Client: The target is a bacterial phosphoglycolate phosphatase, and the binder is a nanobody.

Target sequence: MTSSAPVRAVLFDLDGTLLDTAPDMIGALNALRDERGLEPLPFADLRPFVSHGSVALVRLGFPDATPSEFETLRQRFLELYGARIAEGTRPFPGTEALLDALEERRIPWGIVTNKPTRLTEALLEALELRHRACSVVCGDTFPERKPHPRPLLHAAAEAGAAPTQCLFVGDAQRDVLAARAAQMRALVARFGYIGPEDRVDSWPAHGWIDSPLDVLGWLDREADDPFLRR

Starting nanobody: QVQLVETGGGLVQAGGSLRLSCAASGNLDNILVMGWFRQAPGKQRELVAAITGRGIKLYADSVKGRFTISRDNTKGSVYLQMNSLKPEDTAVYYCAASKLITTEHDEDYWGRGTQVTVSS

Co-folded model of the target and the binder:
């Protein structure tokens, strides 16, 4: 075995990495706005915030909500989203081929998301992905969420891989920070939900990808990446 | 920590104009929305105008067509141009920002407010 560990498991963020969830999440926010007599907000303006979850989307949709109104709106958003969980959500182009290739190479893959378990399980079942994942760690699986490393470390253990043998792929700074804290290599999915506040080139990632299939080029890469030595 | 400092308040006659400025400082990462609220004596604080990082603007019905919100992304500054002012616009005007702390939590930051008084 070389001093650089080959990749033995690949762990993914869900929203903005494996799955294009924006149509259903933004659809749910605009359905909530419609219930309140408000015009829809433009998809392009909301898309960069989808990976930040219900708090970000509801705040953008209802910036004047009081704390009690906000939580009511957020719960209604989650109901509306749950009711449409997989209507427009699909894997990003290239994801199915990537997952097939990982499975052909006998490389287990899993999911680490801040999305709640109930919504994650419903979504993965609807897309017939649940049974293929070696691990699914959700936002409420532990008290700690990304960027804390615990969710990633748990997923690595379920995949039977040491952290140094894991590759974590995500579209948010919290994904890179969680991977660094877990001593895993991190890739940024640049096709994901990246907003104007994201300075992606400053994130301490090992690299970035422009398509899901680009992950395959990282599976045999040496651990001699300059970002790894930071 | 975000600190917000309002300037531009004062006394103006009905029909006049004022421009409020809000300077933001500190850690400005992940600010979702900034805006202006106002509170008249004996009234609840109400939204006047808000602007998101992508430039979506929202206005209270009572100020549409008279007030314009804008932002300078490079300075983190937000402005409220108030035209055709009426005595009922008299209030303390507060700059506010909502910042995303975690996927499950945001925090609101408020300025100390600036008085706007519109005399008839």
């Amino acid at each position: 075995m070389t001093s650089s560990a080959p990749v033995r498991a690949v762990l993914f963020d869900l929203d903005g990495t494996l799955l294009d969830t924006a149509p259903d999440m933004i659809g749910a926010l605009n359905a909530l706005r419609d219930e309140r007599g408000l015009e829809p907000l433009p998809f392009a303006d909301l898309r960069p915030f989808v990976s930040h979850g219900s708090v970000a989307l509801v705040r953008l949709g209802f910036p004047d909500a009081t704390p009690s109104e906000f939580e009511t709106l957020r719960q209604r958003f989650l109901e509306l989203y749950g009711a449409r969980i997989a209507e427009g959500t699909r894997p990003f182009p290239g994801t199915e081929a990537l997952l097939d290739a990982l499975e052909e190479r006998r490389i287990p893959w899993g999911i680490v998301t801040n999305k709640p378990t109930r919504l994650t399980e419903a979504l993965l079942e609807a897309l017939e992905l649940r049974h293929r994942a070696c691990s699914v760690v959700c936002g409420d699986t532990f008290p700690e969420r990304k960027p804390h490393p615990r969710p990633l470390l748990h997923a690595a253990a379920e995949a039977g891989a040491a952290p140094t043998q894991c590759l974590f792929v995500g579209d948010a700074q919290r994904d890179v920070l969680a991977a660094r804290a877990a001593q895993m290599r991190a890739l940024v999915a640049r096709f994901g939900y990246i907003g104007p506040e994201d300075r992606v080139d400053s994130w301490p990632a090992h690299g970035w990808i422009d398509s899901p299939l680009d992950v395959l080029g990282w599976l045999d890469r040496e651990a001699d990446d300059p970002f790894l030595r930071r | 920590q975000v600190q917000l400092v309002e300037t531009g308040g004062g006394l103006v006659q009905a029909g006049g104009s004022l421009r409020l400025s809000c300077a933001a400082s500190g850690n400005l990462d992940n600010i979702l929305v900034m805006g202006w609220f106002r509170q008249a004596p004996g009234k609840q604080r109400e939204l006047v105008a808000a602007i998101t990082g992508r430039g979506i603007k929202l206005y209270a019905d009572s100020v549409k067509g008279r007030f314009t919100i804008s932002r300078d992304n490079t300075k983190g500054s937000v402005y409220l141009q108030m035209n055709s002012l009426k005595p009922e616009d008299t209030a303390v005007y507060y700059c506010a920002a909502s910042k995303l702390i975690t996927t499950e939590h945001d925090e609101d930051y408020w300025g100390r407010g600036t008085q706007v008084t519109v005399s008839s």

Where does it sit?

Consultant: On a helical patch that includes the target's Phe49, Val55, Ala56, Arg59 and Leu60, bordered by loops carrying His52, Pro63 and Pro196. Numbering is sequential along each chain, with no antibody scheme. Every structure and binding verdict here is computed, with no experiment behind it.

Client: Each mutant is built on the best design so far, which I'll call the baseline. Is there any binding benefit from H105L?

Consultant: None. It's predicted to be a large liability. The binder's His105, in CDR3, only grazes the target's Val55, yet with leucine there is no reliable pose. So faint a contact doesn't explain the loss.

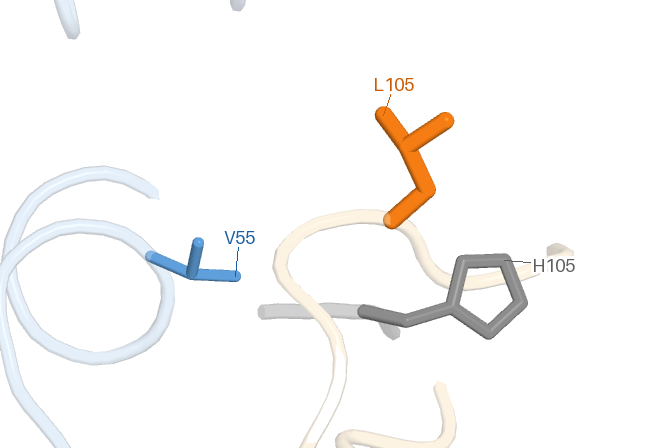
H105L beside the target's Val55, with the old side chain gray, the new one orange and target residues blue. These views use one predicted model apiece and draw its polar contacts as dashes; the discussion ignores those that don't recur across predictions.

Client: Would you classify the L100Y mutant as affinity-enhancing, affinity-reducing or neutral?

Consultant: Strongly affinity-reducing, by prediction. Leu100 in CDR3 rests against the target's His52, Val55 and Ala56. The tyrosine mutant finds no convincing placement, perhaps because a long, rigid ring doesn't fit there.

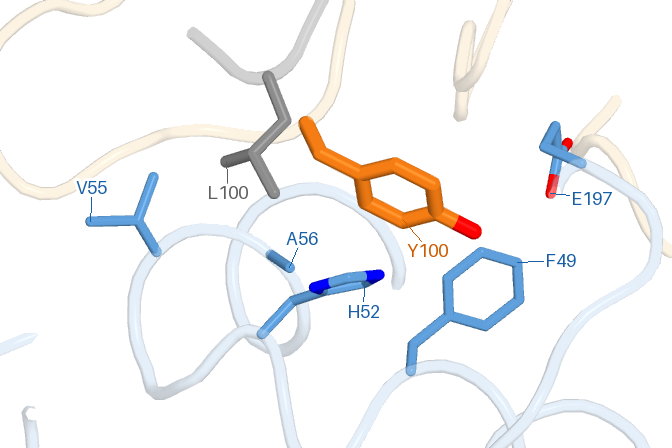
L100Y laid onto the baseline's pose, with the target's Phe49, His52, Val55, Ala56 and Glu197.

Client: Does the S98V mutant bind less well than the baseline?

Consultant: Yes, far less well in the model. Ser98 in CDR3 lies against the target's Arg59. Valine adds a branch and removes the hydroxyl, and the pose becomes uncertain. Space beside that arginine may be tight.

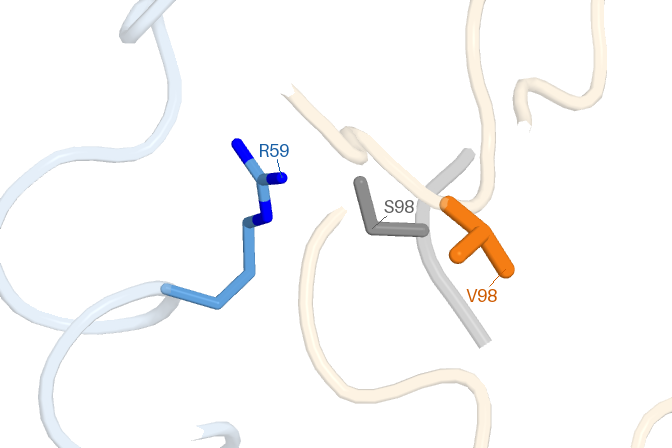
S98V laid onto the baseline's pose, with the target's Arg59.

Client: What's your best estimate for I31H: does it strengthen, weaken or preserve binding?

Consultant: Weakens it greatly, by this estimate. Ile31 in CDR1 has no consistent contact with the target, so the contacts can't say why histidine leaves no trustworthy pose. The starting design remains the baseline.

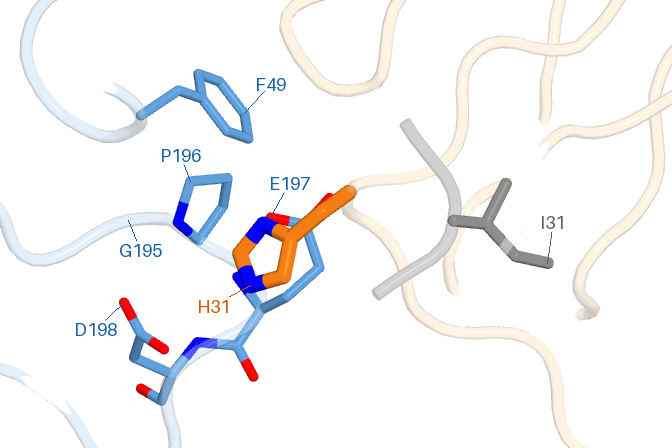
I31H laid onto the baseline's pose, with the target's Phe49 and Gly195 through Asp198.

Client: Does binding survive D106I intact?

Consultant: Yes, and it's predicted to improve. Asp106 in CDR3 touches the target's Val55 and forms a salt bridge with its Arg59. Isoleucine gives up the charge but packs against both and reaches the target's Phe70. Arg59 finds other partners in the binder: a salt bridge from Asp108 and a hydrogen bond from Ser98.

Some packing goes, as the binder's Val33, Arg54 and Leu100 part from the target's Pro63, Asp45 and Val55, respectively. Still, a hydrophobic side chain seems to suit this largely nonpolar spot, with a neighbor taking over the charge pairing. D106I joins the baseline.

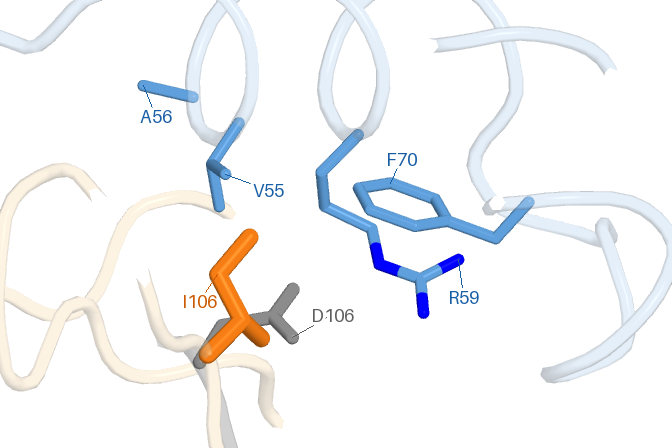
D106I with the target's Val55, Ala56, Arg59 and Phe70.

Client: Does S98E cost us anything in binding?

Consultant: Yes, a great deal of predicted binding is lost. The binder's Ser98 now both packs against the target's Arg59 and hydrogen-bonds to it. Glutamate could in principle pair with an arginine, but no dependable pose emerges. As with valine, size may be the trouble.

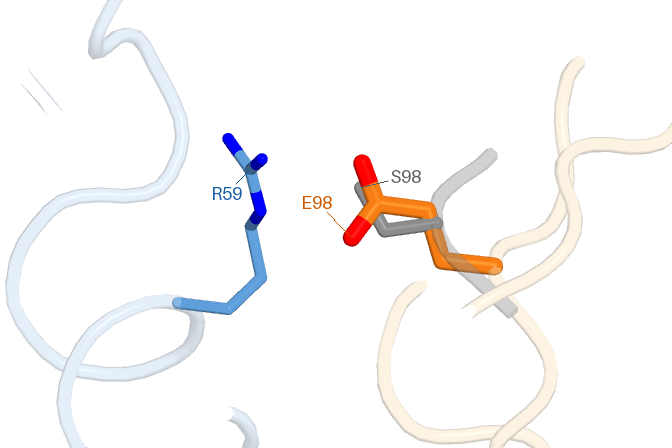
S98E with the target's Arg59.

Client: Any binding benefit from D108W?

Consultant: None; the model makes it a severe liability. Asp108 in CDR3 supplies the salt bridge to the target's Arg59. Tryptophan is bulky and uncharged, and the mutant has no credible pose. That suggests the arginine needs its acidic partner, though crowding could also contribute.

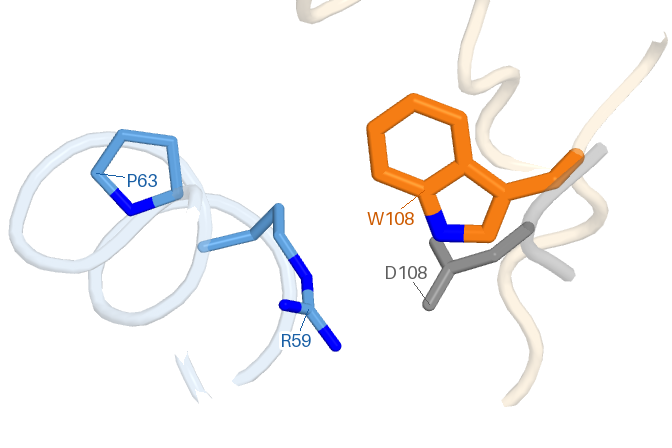
D108W with the target's Arg59 and Pro63.

Client: How would you classify L32I?

Consultant: Affinity-reducing, as computed. Leu32 in CDR1 nestles against the target's Phe49, Ala56 and Arg59. Isoleucine keeps these and adds Leu60, but the binder's Arg54 leaves the target's Phe49, and its Ser98 loses the hydrogen bond to Arg59. Branching nearer the backbone may unsettle the neighbors, outweighing the added contact.

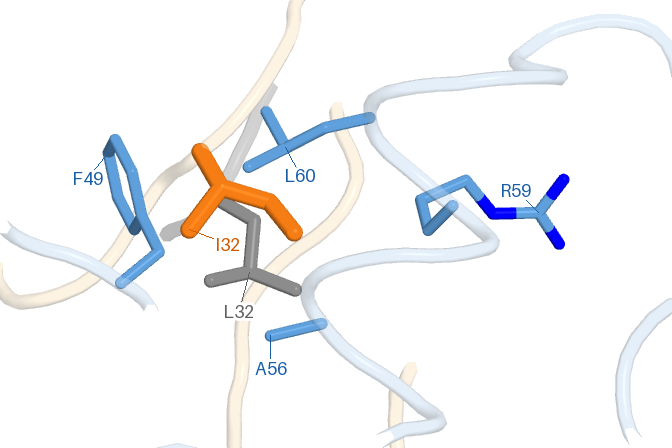
L32I with the target's Phe49, Ala56, Arg59 and Leu60.

Client: Does the L58W mutant bind less well than the baseline?

Consultant: No, it's expected to bind about as well. Leu58 in CDR2 leans on the target's Pro63, and tryptophan does the same without finding another partner. There appears to be room for the ring but no reward for it, so the baseline keeps leucine.

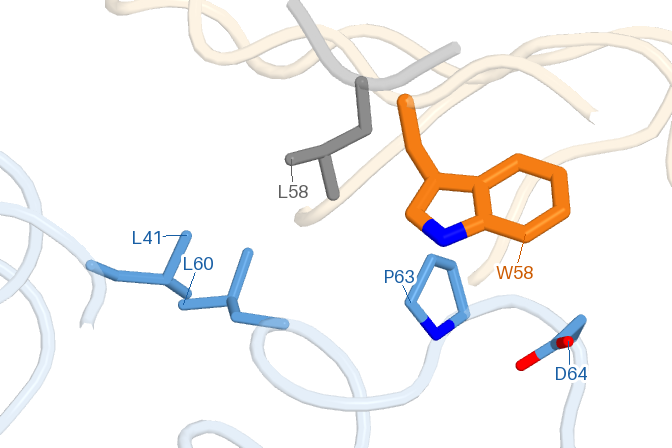
L58W with the target's Leu41, Leu60, Pro63 and Asp64.

Client: And your estimate for L32M?

Consultant: It weakens binding sharply, by this estimate. Methionine at binder position 32 retains the target's Ala56 and Arg59 and picks up Leu60, but lets go of Phe49. The hydrogen bond from the binder's Ser98 disappears again. Both replacements are hydrophobic, so leucine's shape seems to matter, and losing Phe49 here may explain why methionine fares worse than isoleucine.

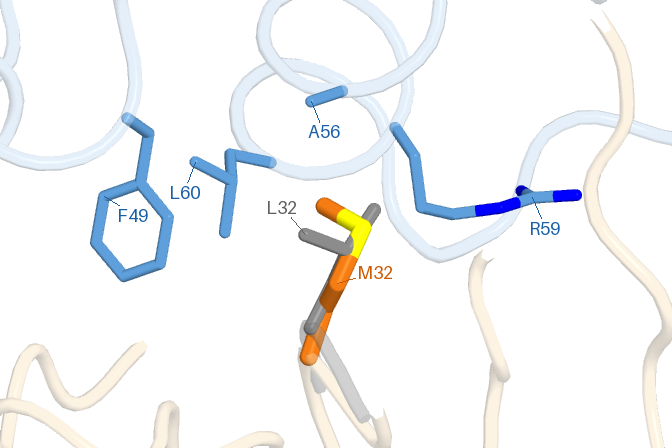
L32M with the target's Phe49, Ala56, Arg59 and Leu60.

Client: Does binding come through L100F intact?

Consultant: No, it's predicted to weaken greatly. In this baseline the binder's Leu100 packs against the target's His52, whereas phenylalanine merely brushes His52 and Ala56. Tyrosine also fared badly, which points to the aromatic ring as the poor fit, with or without a hydroxyl.

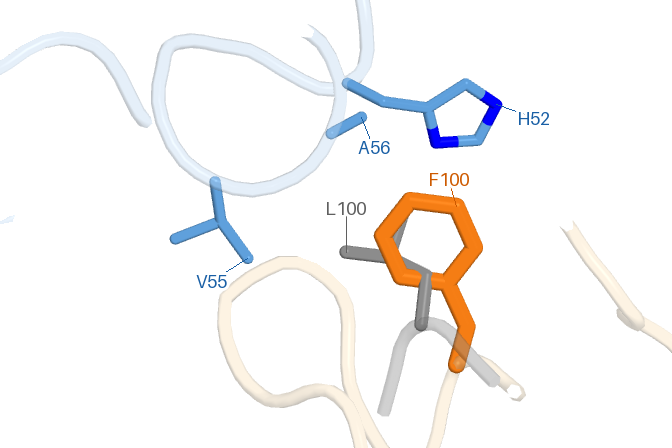
L100F with the target's His52, Val55 and Ala56.

Client: Does L100P cost us any binding?

Consultant: No real cost; modelled binding holds about level. Proline gives up the target's His52 and only skims its Val55, while the interface readjusts. The binder's Leu47 shifts from the target's Asp64 to Pro63, its Thr52 meets Phe49, and its Thr103 gains a backbone hydrogen bond with the target's Ser54. The binder's Val33 and Ala50 lose the target's Arg59 and Pro63, respectively.

Position 100 therefore seems to tolerate a compact residue much better than an aromatic one. With no gain, leucine stays.

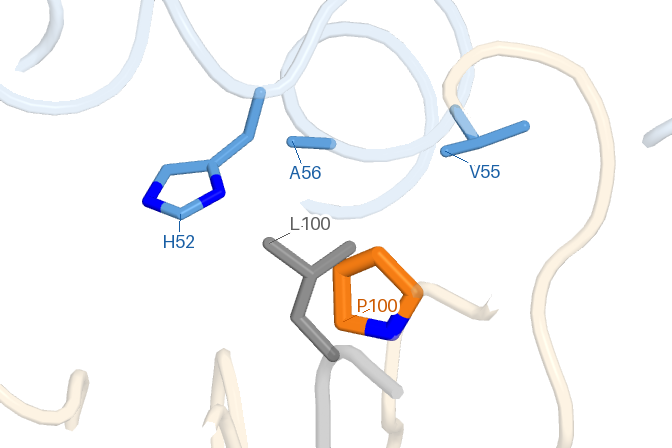
L100P with the target's His52, Val55 and Ala56.

Client: Is there a binding benefit from S98K?

Consultant: None. It's another large predicted liability. Lysine replaces the binder serine's hydrogen bond to the target's Arg59 with a long side chain of like charge, and the pose is no longer reliable. Repulsion is plausible, but neutral valine and acidic glutamate do as badly, so limited room is the simpler inference.

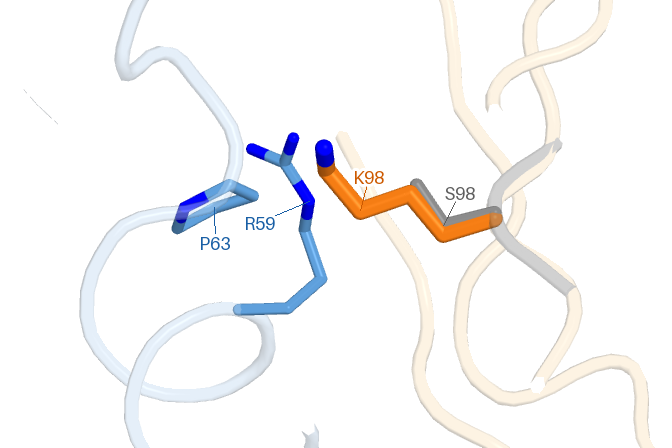
S98K laid onto the baseline's pose, with the target's Arg59 and Pro63.

Client: Is R54Y affinity-enhancing, affinity-reducing or neutral?

Consultant: Affinity-enhancing, by prediction. Arg54 in CDR2 lies against the target's Pro48, Phe49 and Pro196; its original salt bridge with Asp45 is no longer among its contacts. Tyrosine keeps Pro48 and Phe49, trades Pro196 for Gly195 and hydrogen-bonds to the target's Asp198, although the binder's Ala50 loses Pro63.

A flat ring probably suits the proline and phenylalanine surface, while the hydroxyl can reach the acidic loop beside it. R54Y is carried forward alongside D106I.

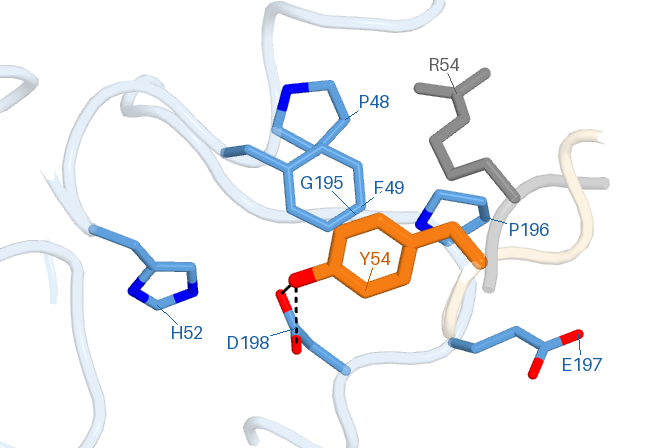
R54Y with the target's Pro48, Phe49, His52 and Gly195 through Asp198.

Client: Does the T103F mutant bind less well than that baseline?

Consultant: Yes, less well in the model. Thr103 in CDR3 touches the target's His52, Asn114 and Arg174 and hydrogen-bonds to Asn114. Phenylalanine still meets His52 and Asn114 and adds Gly53, but loses Arg174 and the hydrogen bond. The binder's Ala50 regains Pro63, which isn't enough. This polar corner seems to prefer a small hydroxyl-bearing residue, and threonine stays.

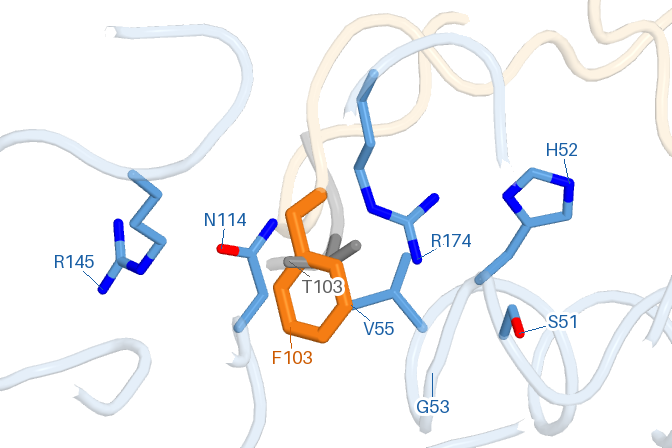
T103F with the target's Ser51, His52, Gly53, Val55, Asn114, Arg145 and Arg174.

Client: Would you estimate that G55V strengthens, weakens or preserves binding?

Consultant: Strengthens it greatly, by this estimate. The binder's Gly55, in CDR2, has no lasting contact, while valine packs against the target's Asp45. Nearby, the binder's Thr52 gains a hydrogen bond to the backbone of the target's Leu60, and its Ile56 and Val33 meet Leu41 and Pro63, respectively.

CDR3 gives something up: Ser98 loses its hydrogen bond to the target's Arg59, Thr103 its packing against Asn114, and Glu104 a salt bridge with Arg74. Valine is no obvious partner for an aspartate, so the gain may come from filling a gap and steadying CDR2 where glycine leaves it flexible. G55V joins the baseline.

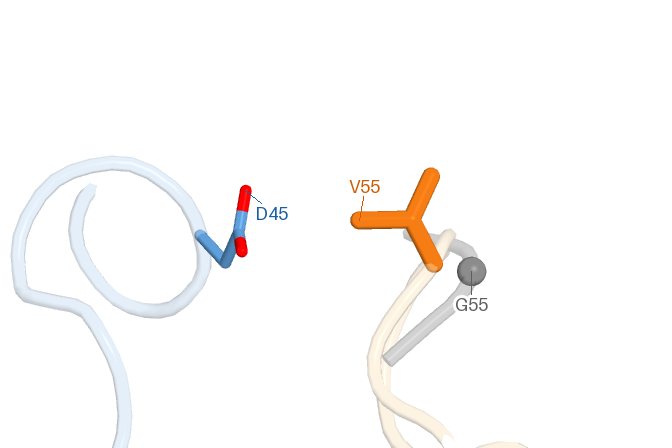
G55V with the target's Asp45, the old binder laid onto the new pose.

Client: Which design comes out best overall?

Consultant: The one combining D106I, R54Y and G55V. It's predicted to bind far better than the start, and its modelled interface is confident.

Final nanobody: QVQLVETGGGLVQAGGSLRLSCAASGNLDNILVMGWFRQAPGKQRELVAAITGYVIKLYADSVKGRFTISRDNTKGSVYLQMNSLKPEDTAVYYCAASKLITTEHIEDYWGRGTQVTVSS

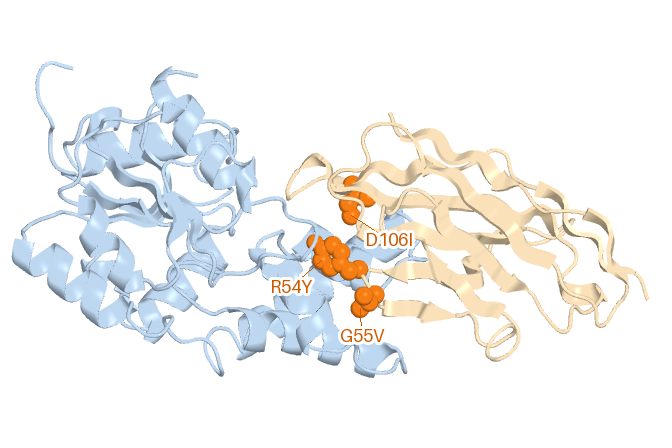
The whole final complex, with the target pale blue, the binder pale orange and the side chains that differ from the start as orange spheres.

Client: So what does this target want from a binder?

Consultant: The predictions favor close nonpolar packing around the target's Arg59, with its charge paired. On the binder, that means leucine at 32, isoleucine at 106, aspartate at 108 and a small serine at 98, whose size seems more important than its hydrogen bond.

In CDR2 they favor tyrosine at 54 against the target's Pro48 and Phe49, and valine at 55 against its Asp45, supported by the binder's Thr52 and Ile56. At the target's polar edge they favor threonine at 103, hydrogen-bonded to Asn114. The final model also pairs the binder's Glu104 with the target's Arg145, and its framework Arg71 and Lys75 with the target's Glu197, though no mutant tests those bridges.

Binder position 58 accepts leucine or tryptophan, and 100 accepts leucine or proline. The predictions argue against aromatic rings at 100, 103 and 108, larger residues at 98, and isoleucine or methionine at 32. They also call for caution at Ile31 and His105, where the changes tried are very costly even though those residues make little or no contact.